The target is a DUF2147 domain-containing protein from Pseudomonadota.

Target sequence: MKASLVFRRSGGSMMLFVMGLFFAVVTHAQQVAADEIIGTWEADDGSVKLEMYKAGSEFEARLLYGNQVVESDNVTFKPDTKNPNPALRSRLLKNIVFLSGLHWEDDQWTGGSLYDGSTGRTYTCKVTIKEGQMHLRGYLGISALGQTKVFHRAKG

Starting minibinder sequence: QYTPADREAIRKFERVLQKVMGDRAAENPRARAATRQFRNRLRTREQGASGQPVDIDEDELEAHLRSLQ

A model of the two together, with the target as the first chain:
Amino acid sequence: MKASLVFRRSGGSMMLFVMGLFFAVVTHAQQVAADEIIGTWEADDGSVKLEMYKAGSEFEARLLYGNQVVESDNVTFKPDTKNPNPALRSRLLKNIVFLSGLHWEDDQWTGGSLYDGSTGRTYTCKVTIKEGQMHLRGYLGISALGQTKVFHRAKG
Amino acid sequence: QYTPADREAIRKFERVLQKVMGDRAAENPRARAATRQFRNRLRTREQGASGQPVDIDEDELEAHLRSLQ
Repeated sequence: MKASLVFRRSGGSMMLFVMGLFFAVVTHAQQVAADEIIGTWEADDGSVKLEMYKAGSEFEARLLYGNQVVESDNVTFKPDTKNPNPALRSRLLKNIVFLSGLHWEDDQWTGGSLYDGSTGRTYTCKVTIKEGQMHLRGYLGISALGQTKVFHRAKG
Repeated sequence: QYTPADREAIRKFERVLQKVMGDRAAENPRARAATRQFRNRLRTREQGASGQPVDIDEDELEAHLRSLQ
């Protein structure tokens, strides 16, 4: 009978301990990288300002400014009159959570939902950060067929 | 009728499709479905957050089309 097989199973416990330490280190690095999205961002064209924050295991954004959702004074927010949900139509668009459901995957944030209060439409979105700039891509269907808006960090 | 931006999007789509599949694109049902989806997006013109025409990310389109082979 091969008693060495029992030692290989015991050595398996040592293998599981090492794999557990490796998994914990990788998980921590992924959390730090995913948090890079957190903060206040302003579109390079000045059209949108948002605050990105962590909501559970996902990321959300609240709307701080939008040139198509303010009145001509560039300050007063419009109500959410085009929202498909009648119960939401009287709210002002100021500080609404307009982006939600982003999760970190493969060096980007994917699977987000992007609500555009100026049209009442919702899109799928994903985010990448390149050289300190946030690229927010909104799309229907596949992401290759969409539009991207570029943001720089702003002070909150 | 196609705008100049639509014509550029069509050229990009066709260039990447030819690069990835060449003559085999016509015989690939998934590639035909992707082409139909693209044409439908141009025809309906229901666009993303910016309200602008479809902008093709050629790297993502290439990766997508390669996954269909």

All structures here, and the effect of every change, come from computer prediction rather than measurement.

Q: Binder G48 makes no lasting contact, while I56, in the same loop, rests on target L145. What do G48P and I56V do?

A: The mutant is a far better predicted binder and becomes the current lead. P48 lies against target L114, Y123 and G138, while V56 only grazes target A144 and L145. Proline probably helps by stiffening the loop and covering a nonpolar patch on the target's strands, though the changes are not tested separately.

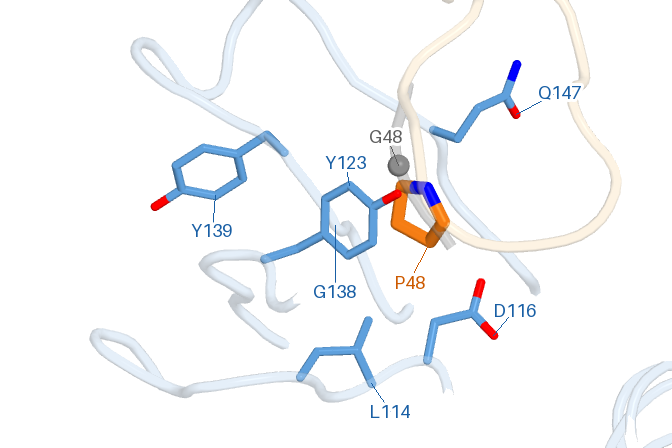
G48P is shown with the old residue in gray, the new in orange, and target residues including L114, Y123 and G138 in blue. Dashes in these pictures mark polar contacts in a single prediction; only those that persist from model to model count as bonds in the text.

Q: Binder F13 in helix 1 and F38 in helix 3 both touch target L145. How do F13Y and F38W fare?

A: Binding is predicted to be weaker, so the current lead stays. Both new rings still reach L145, but binder V54 loses it, and binder P48 leaves target L114. Larger, more polar rings may fit less neatly around this leucine.

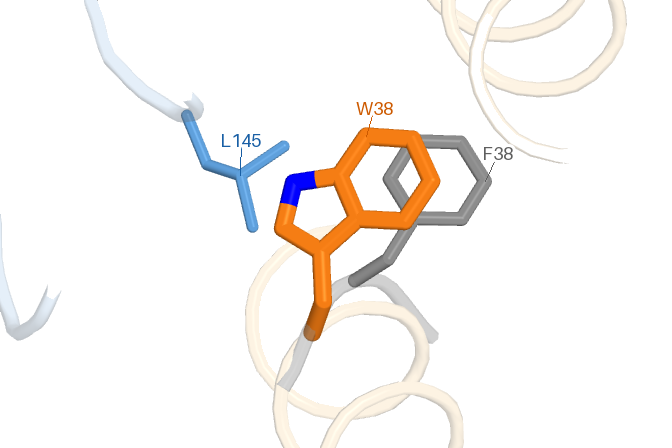
F38W is shown beside target L145.

Q: Binder R41 in helix 3 leans on target L140 and hydrogen-bonds to its backbone, while loop residue E46 skims target R121, Y123 and L140. What follows from R41L and E46I?

A: This mutant is expected to be a weaker binder and is set aside. The binder shifts, placing L41 against target L145, G146 and Q147, and I46 against target Y123, G138 and Q147. Leucine's side chain cannot replace arginine's hydrogen bond, and the new nonpolar contacts apparently do not compensate.

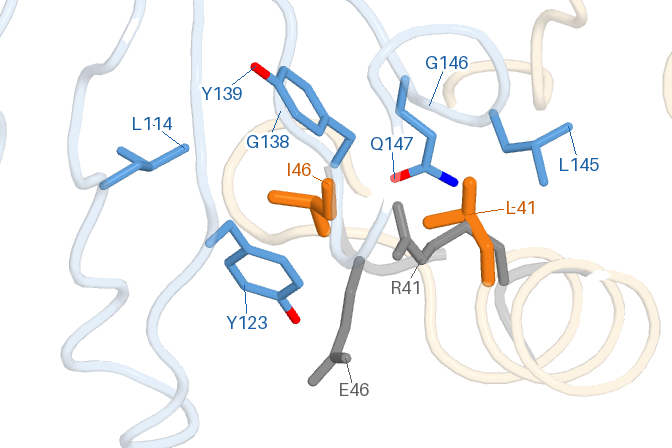
E46I and R41L are shown near target Y123, G138, L145 and Q147, with the old binder overlaid on the new pose.

Q: In the binder loop, Q47 touches target Q147 and bonds through its backbone to target Y123. Binder D55 forms a salt bridge with target R137 and uses its backbone to bond with R137 and G146. What about Q47S with D55L?

A: The pair gives a far poorer predicted binder and is dropped. No reliable bound arrangement emerges, so new contacts cannot be read. Removing the negative charge that faces target R137 is one plausible cause.

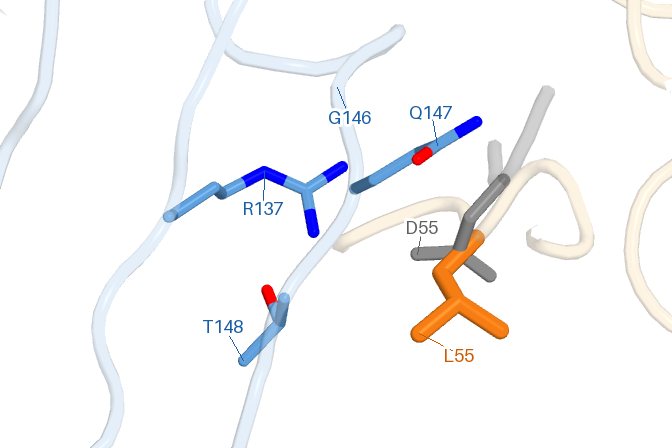
D55L is shown with target R137, G146, Q147 and T148.

Q: Binder A34 in helix 3 hardly reaches target L145, while loop residue V54 sits against it. What happens with A34L and V54L?

A: The mutant is predicted to bind more tightly, and both changes join the current lead. L34 meets target I142, and L54 spans target L145 and G146. The longer side chains likely cover more of this hydrophobic target loop, although either could account for the gain.

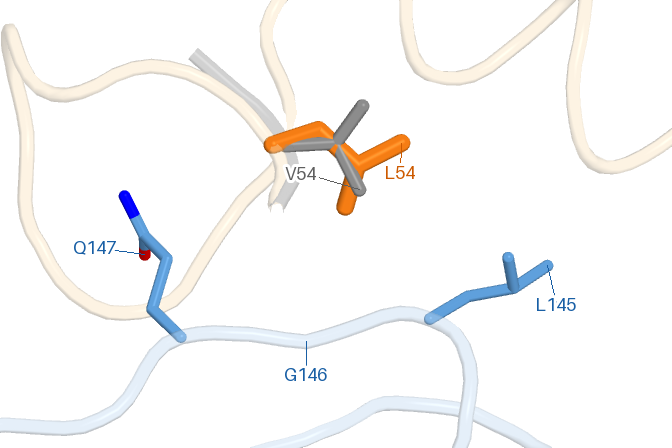
V54L is shown next to target L145, G146 and Q147.

Q: Binder loop residue E46 now forms a salt bridge with target R121 and touches target L140, while binder V56 contacts target L145. How do E46Y and V56Y compare?

A: Predicted binding is much weaker, and neither change is kept. The binder has no dependable placement. Tyrosine at 46 gives up the charge pair, and a ring at 56 may be too bulky.

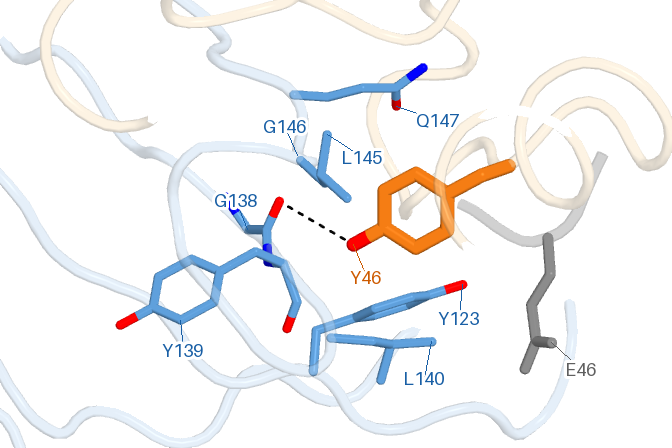
E46Y is shown among target residues including Y123, L140 and Q147.

Q: Binder P48 rests on target Y123 and G138, and binder L61 in helix 4 covers target A144. What is the effect of P48A and L61G?

A: A much weaker binder is expected, so the current lead stands. A48 only brushes target Y123 and Q147, G61 scarcely reaches target A144, and binder F13 and V56 lose target L145. Both changes remove nonpolar surface and free the backbone, which probably loosens the fit.

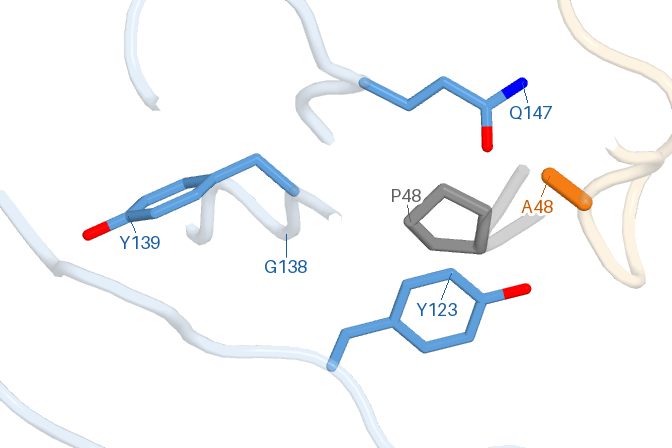
P48A is shown with target Y123, G138, Y139 and Q147.

Q: Binder L54 lies on target L145 and G146. In helix 4, binder E60 pairs with the charge of target K126 and hydrogen-bonds to target S143 and the A144 backbone. Where do L54W and E60N take the design?

A: It is predicted to bind far more weakly, and the mutant is discarded. The modelled complex is too uncertain to interpret. Tryptophan may crowd the loop, while the shorter asparagine may fail to reach glutamate's partners.

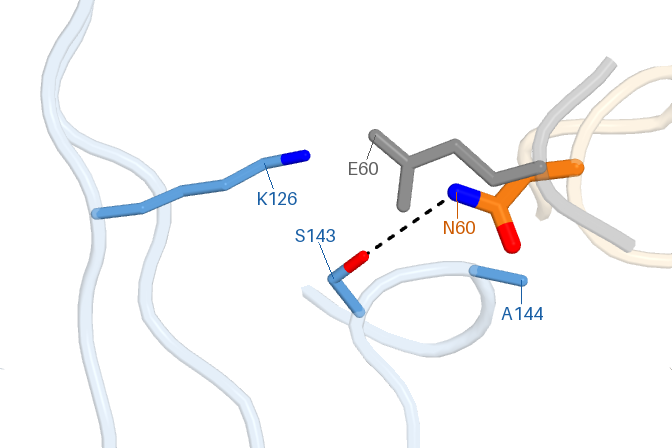
E60N is shown with target K126, S143 and A144.

Q: Binder L54 contacts target L145 and G146, and its neighbor D55 holds the salt bridge to target R137. What if the loop carries L54Y and D55Y?

A: This is a far poorer predicted binder than the current lead, which is retained. No convincing docked position appears. Adjacent bulky rings may be hard to accommodate, and neither offers R137 a negative charge.

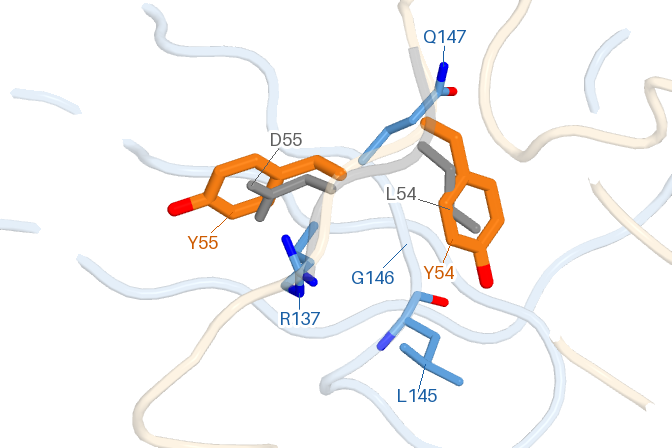
D55Y and L54Y are shown with target R137, L145, G146 and Q147.

Q: Binder Q37 in helix 3 has no regular partner on the target, and loop residue A49 just grazes target Q147. What comes of Q37H and A49F?

A: The mutant is expected to be a stronger binder and takes over as the current lead. H37 touches target L140 and hydrogen-bonds to its backbone. F49 settles among target L114, L136, Q147, T148 and K149, with its backbone bonded to Q147. Both positions engage surface they scarcely used before, so both may contribute.

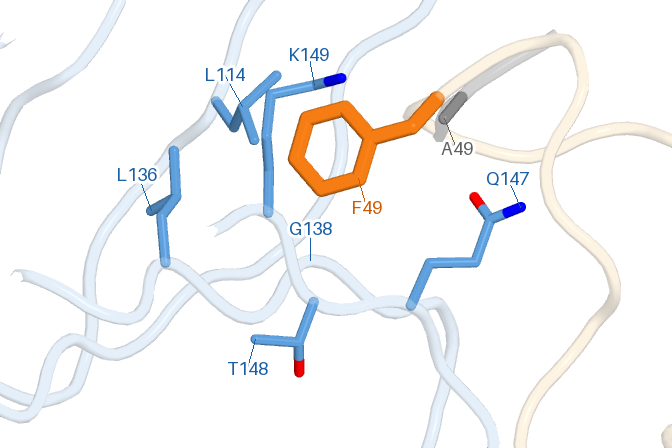
A49F is shown amid target residues including L114, L136, Q147 and K149.

Q: Binder F49 fills that site by target L114 and L136, while binder V56 rests on target L145. How does the design respond to F49E and V56L?

A: It becomes a poorer predicted binder, so neither change is adopted. L56 still touches target L145. E49 gains a salt bridge to target K149, but loses the ring's packing and sits near the negative target D45. Lost hydrophobic contact and charge repulsion probably outweigh the new pairing.

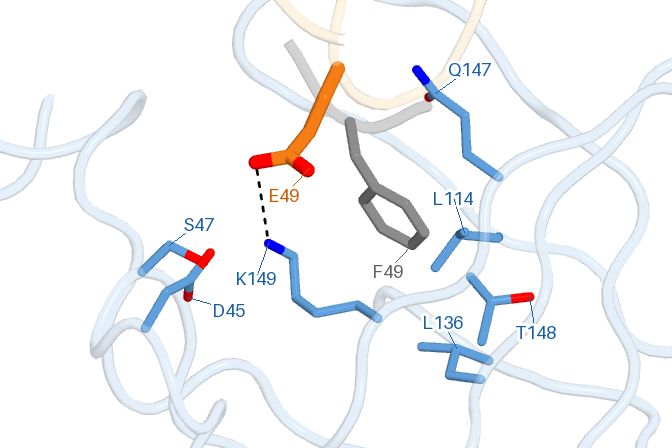
F49E is shown with target residues including D45, L114, L136 and K149.

Q: Binder L54 now rests on target G146, while binder D55 keeps its salt bridge to target R137 and its backbone bonds to R137 and G146. What do L54H and D55A bring?

A: The mutant is predicted to bind much more weakly and is left behind. H54 touches target G146 and Q147. A55 preserves the backbone bonds but loses the salt bridge, which suggests that aspartate's charge matters, though the more polar histidine may share the blame.

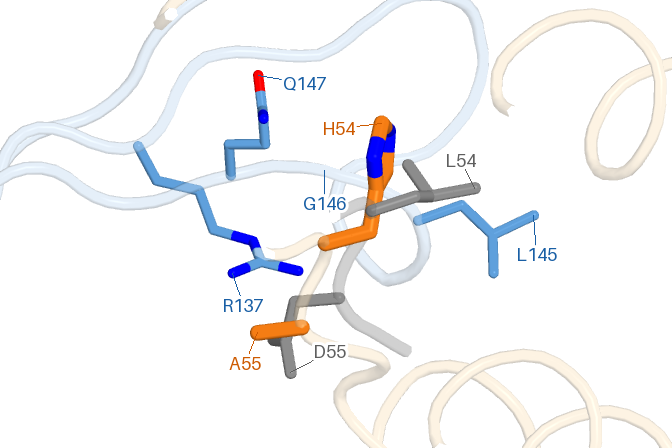
D55A and L54H are shown beside target R137, L145, G146 and Q147.

Q: Binder Q47 hydrogen-bonds to target Q147 and, through its backbone, to target Y123. Binder E60 makes polar contacts with target K126, S143 and A144. How do Q47W and E60M turn out?

A: Predicted binding is about the same, and the current lead remains. W47 keeps the backbone bond and still lies against target Q147, while M60 stretches along target K126, R137, S143 and A144. Packing may make up for the lost polar bonds, so the K126 salt bridge appears replaceable.

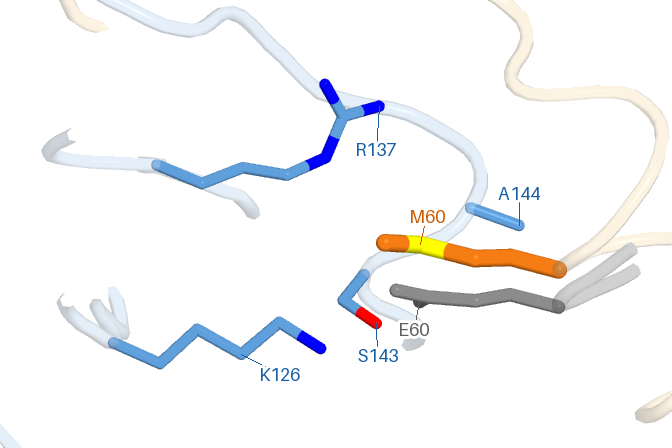
E60M is shown alongside target K126, R137, S143 and A144.

Q: Binder R41 hydrogen-bonds to the backbone of target L140 and L145, and binder Q47 engages target Y123 and Q147. What is the result of R41F and Q47T?

A: A weaker binder is expected, and the changes are not carried forward. F41 touches target L145 but makes none of arginine's hydrogen bonds. T47 holds on to target Q147 but loses Y123. The target loop's backbone oxygens seem to favor a hydrogen-bond donor at 41, although the loss at 47 could also count.

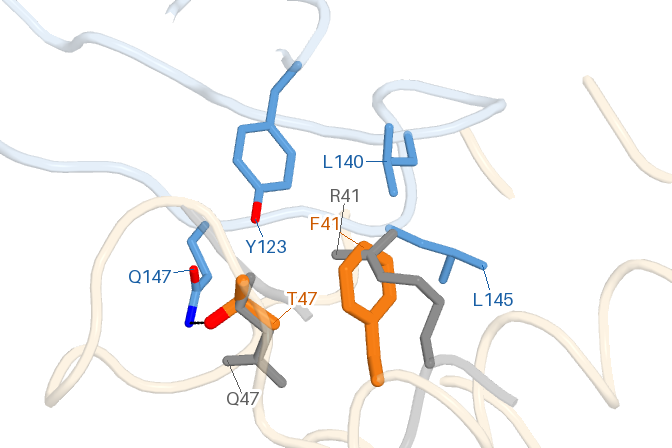
Q47T and R41F are shown with target Y123, L140, L145 and Q147.

Q: Binder F13 touches target L145, and binder P48 sits on target Y123, G138 and Q147. What happens after F13V and P48M?

A: The mutant is predicted to bind more weakly, leaving the current lead in place. V13 hardly reaches target L145. M48 keeps proline's partners and adds target L114, but neighboring binder Q47 loses its hold on target Y123 and Q147. Proline may therefore matter for loop shape as well as packing, and the smaller valine may add to the cost.

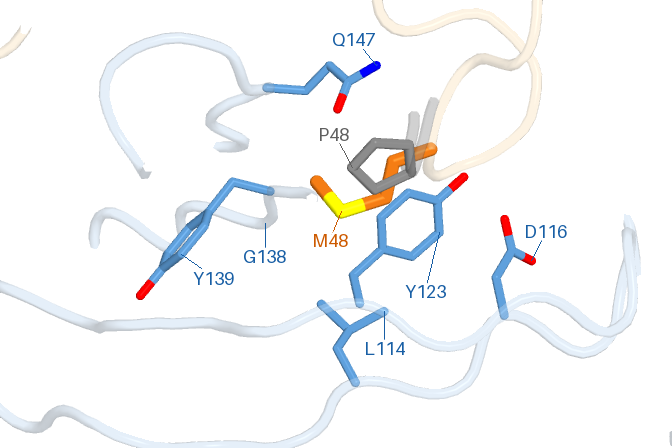
P48M is shown near target residues including L114, Y123, G138 and Q147.

Q: Binder V56 lies against target L145, and binder E60 faces target K126, S143 and A144. How about V56W with E60W?

A: The result is a much poorer predicted binder, which is not kept. Its position on the target is too uncertain to assign contacts. The large, rigid rings may simply lack room beside the target loop.

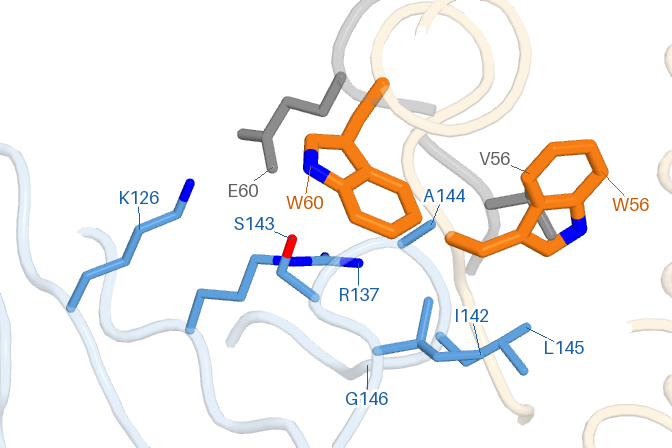
E60W and V56W are shown with target residues including K126, S143, A144 and L145.

Q: Binder F13 in helix 1 contacts target L145, and binder L34 in helix 3 contacts target I142. What do F13I and L34F do?

A: This mutant is expected to be a far weaker binder and is passed over. I13 still touches target L145, and F34 reaches both I142 and L145. However, binder H37 lets go of target L140, and binder E46 loses its salt bridge to target R121. The reshaped side chains may nudge helix 3 and the following loop out of position.

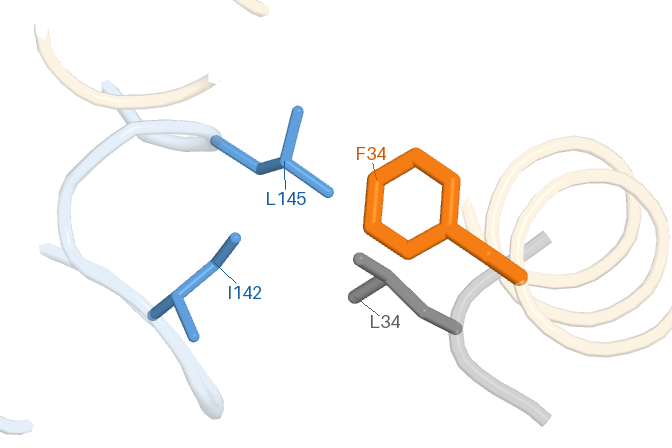
L34F is shown beside target I142 and L145.

The best design overall carries A34L, Q37H, G48P, A49F, V54L and I56V. Its interface is modelled with confidence, and it is predicted to bind far more tightly than the start.

Final sequence: QYTPADREAIRKFERVLQKVMGDRAAENPRARALTRHFRNRLRTREQPFSGQPLDVDEDELEAHLRSLQ

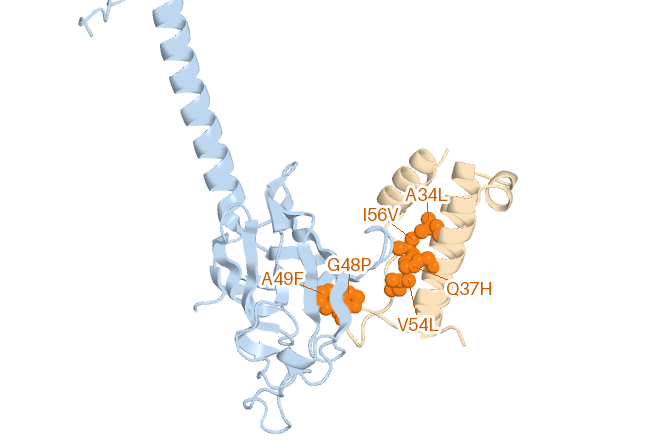
The whole final complex is shown with the target in pale blue, the binder in pale orange and the side chains that differ from the start as orange spheres.

The predictions favor a binder that surrounds the target loop from L140 to G146 with well-fitted hydrophobic side chains. On the binder, that means phenylalanine at 13 and 38, leucine at 34, 54 and 61, and a compact valine at 56. They also favor hydrogen-bond donors, binder H37 and R41, facing that loop's backbone.

On the target's strands, the preferred designs place binder P48 against target Y123 and G138, and binder F49 against target L114 and L136. Acidic binder residues D55 and E46 pair with target R137 and R121. Binder positions 47 and 60 allow some latitude, since tryptophan at 47 with methionine at 60 leaves predicted binding about level.

The predictions disfavor aromatic rings at binder positions 34, 54 and 56, a negative charge at 49, glycine at 61, replacing F13 or P48, and removing the charges at 41, 46 or 55. Because the changes come in pairs, each of these preferences is an inference from the pattern across mutants.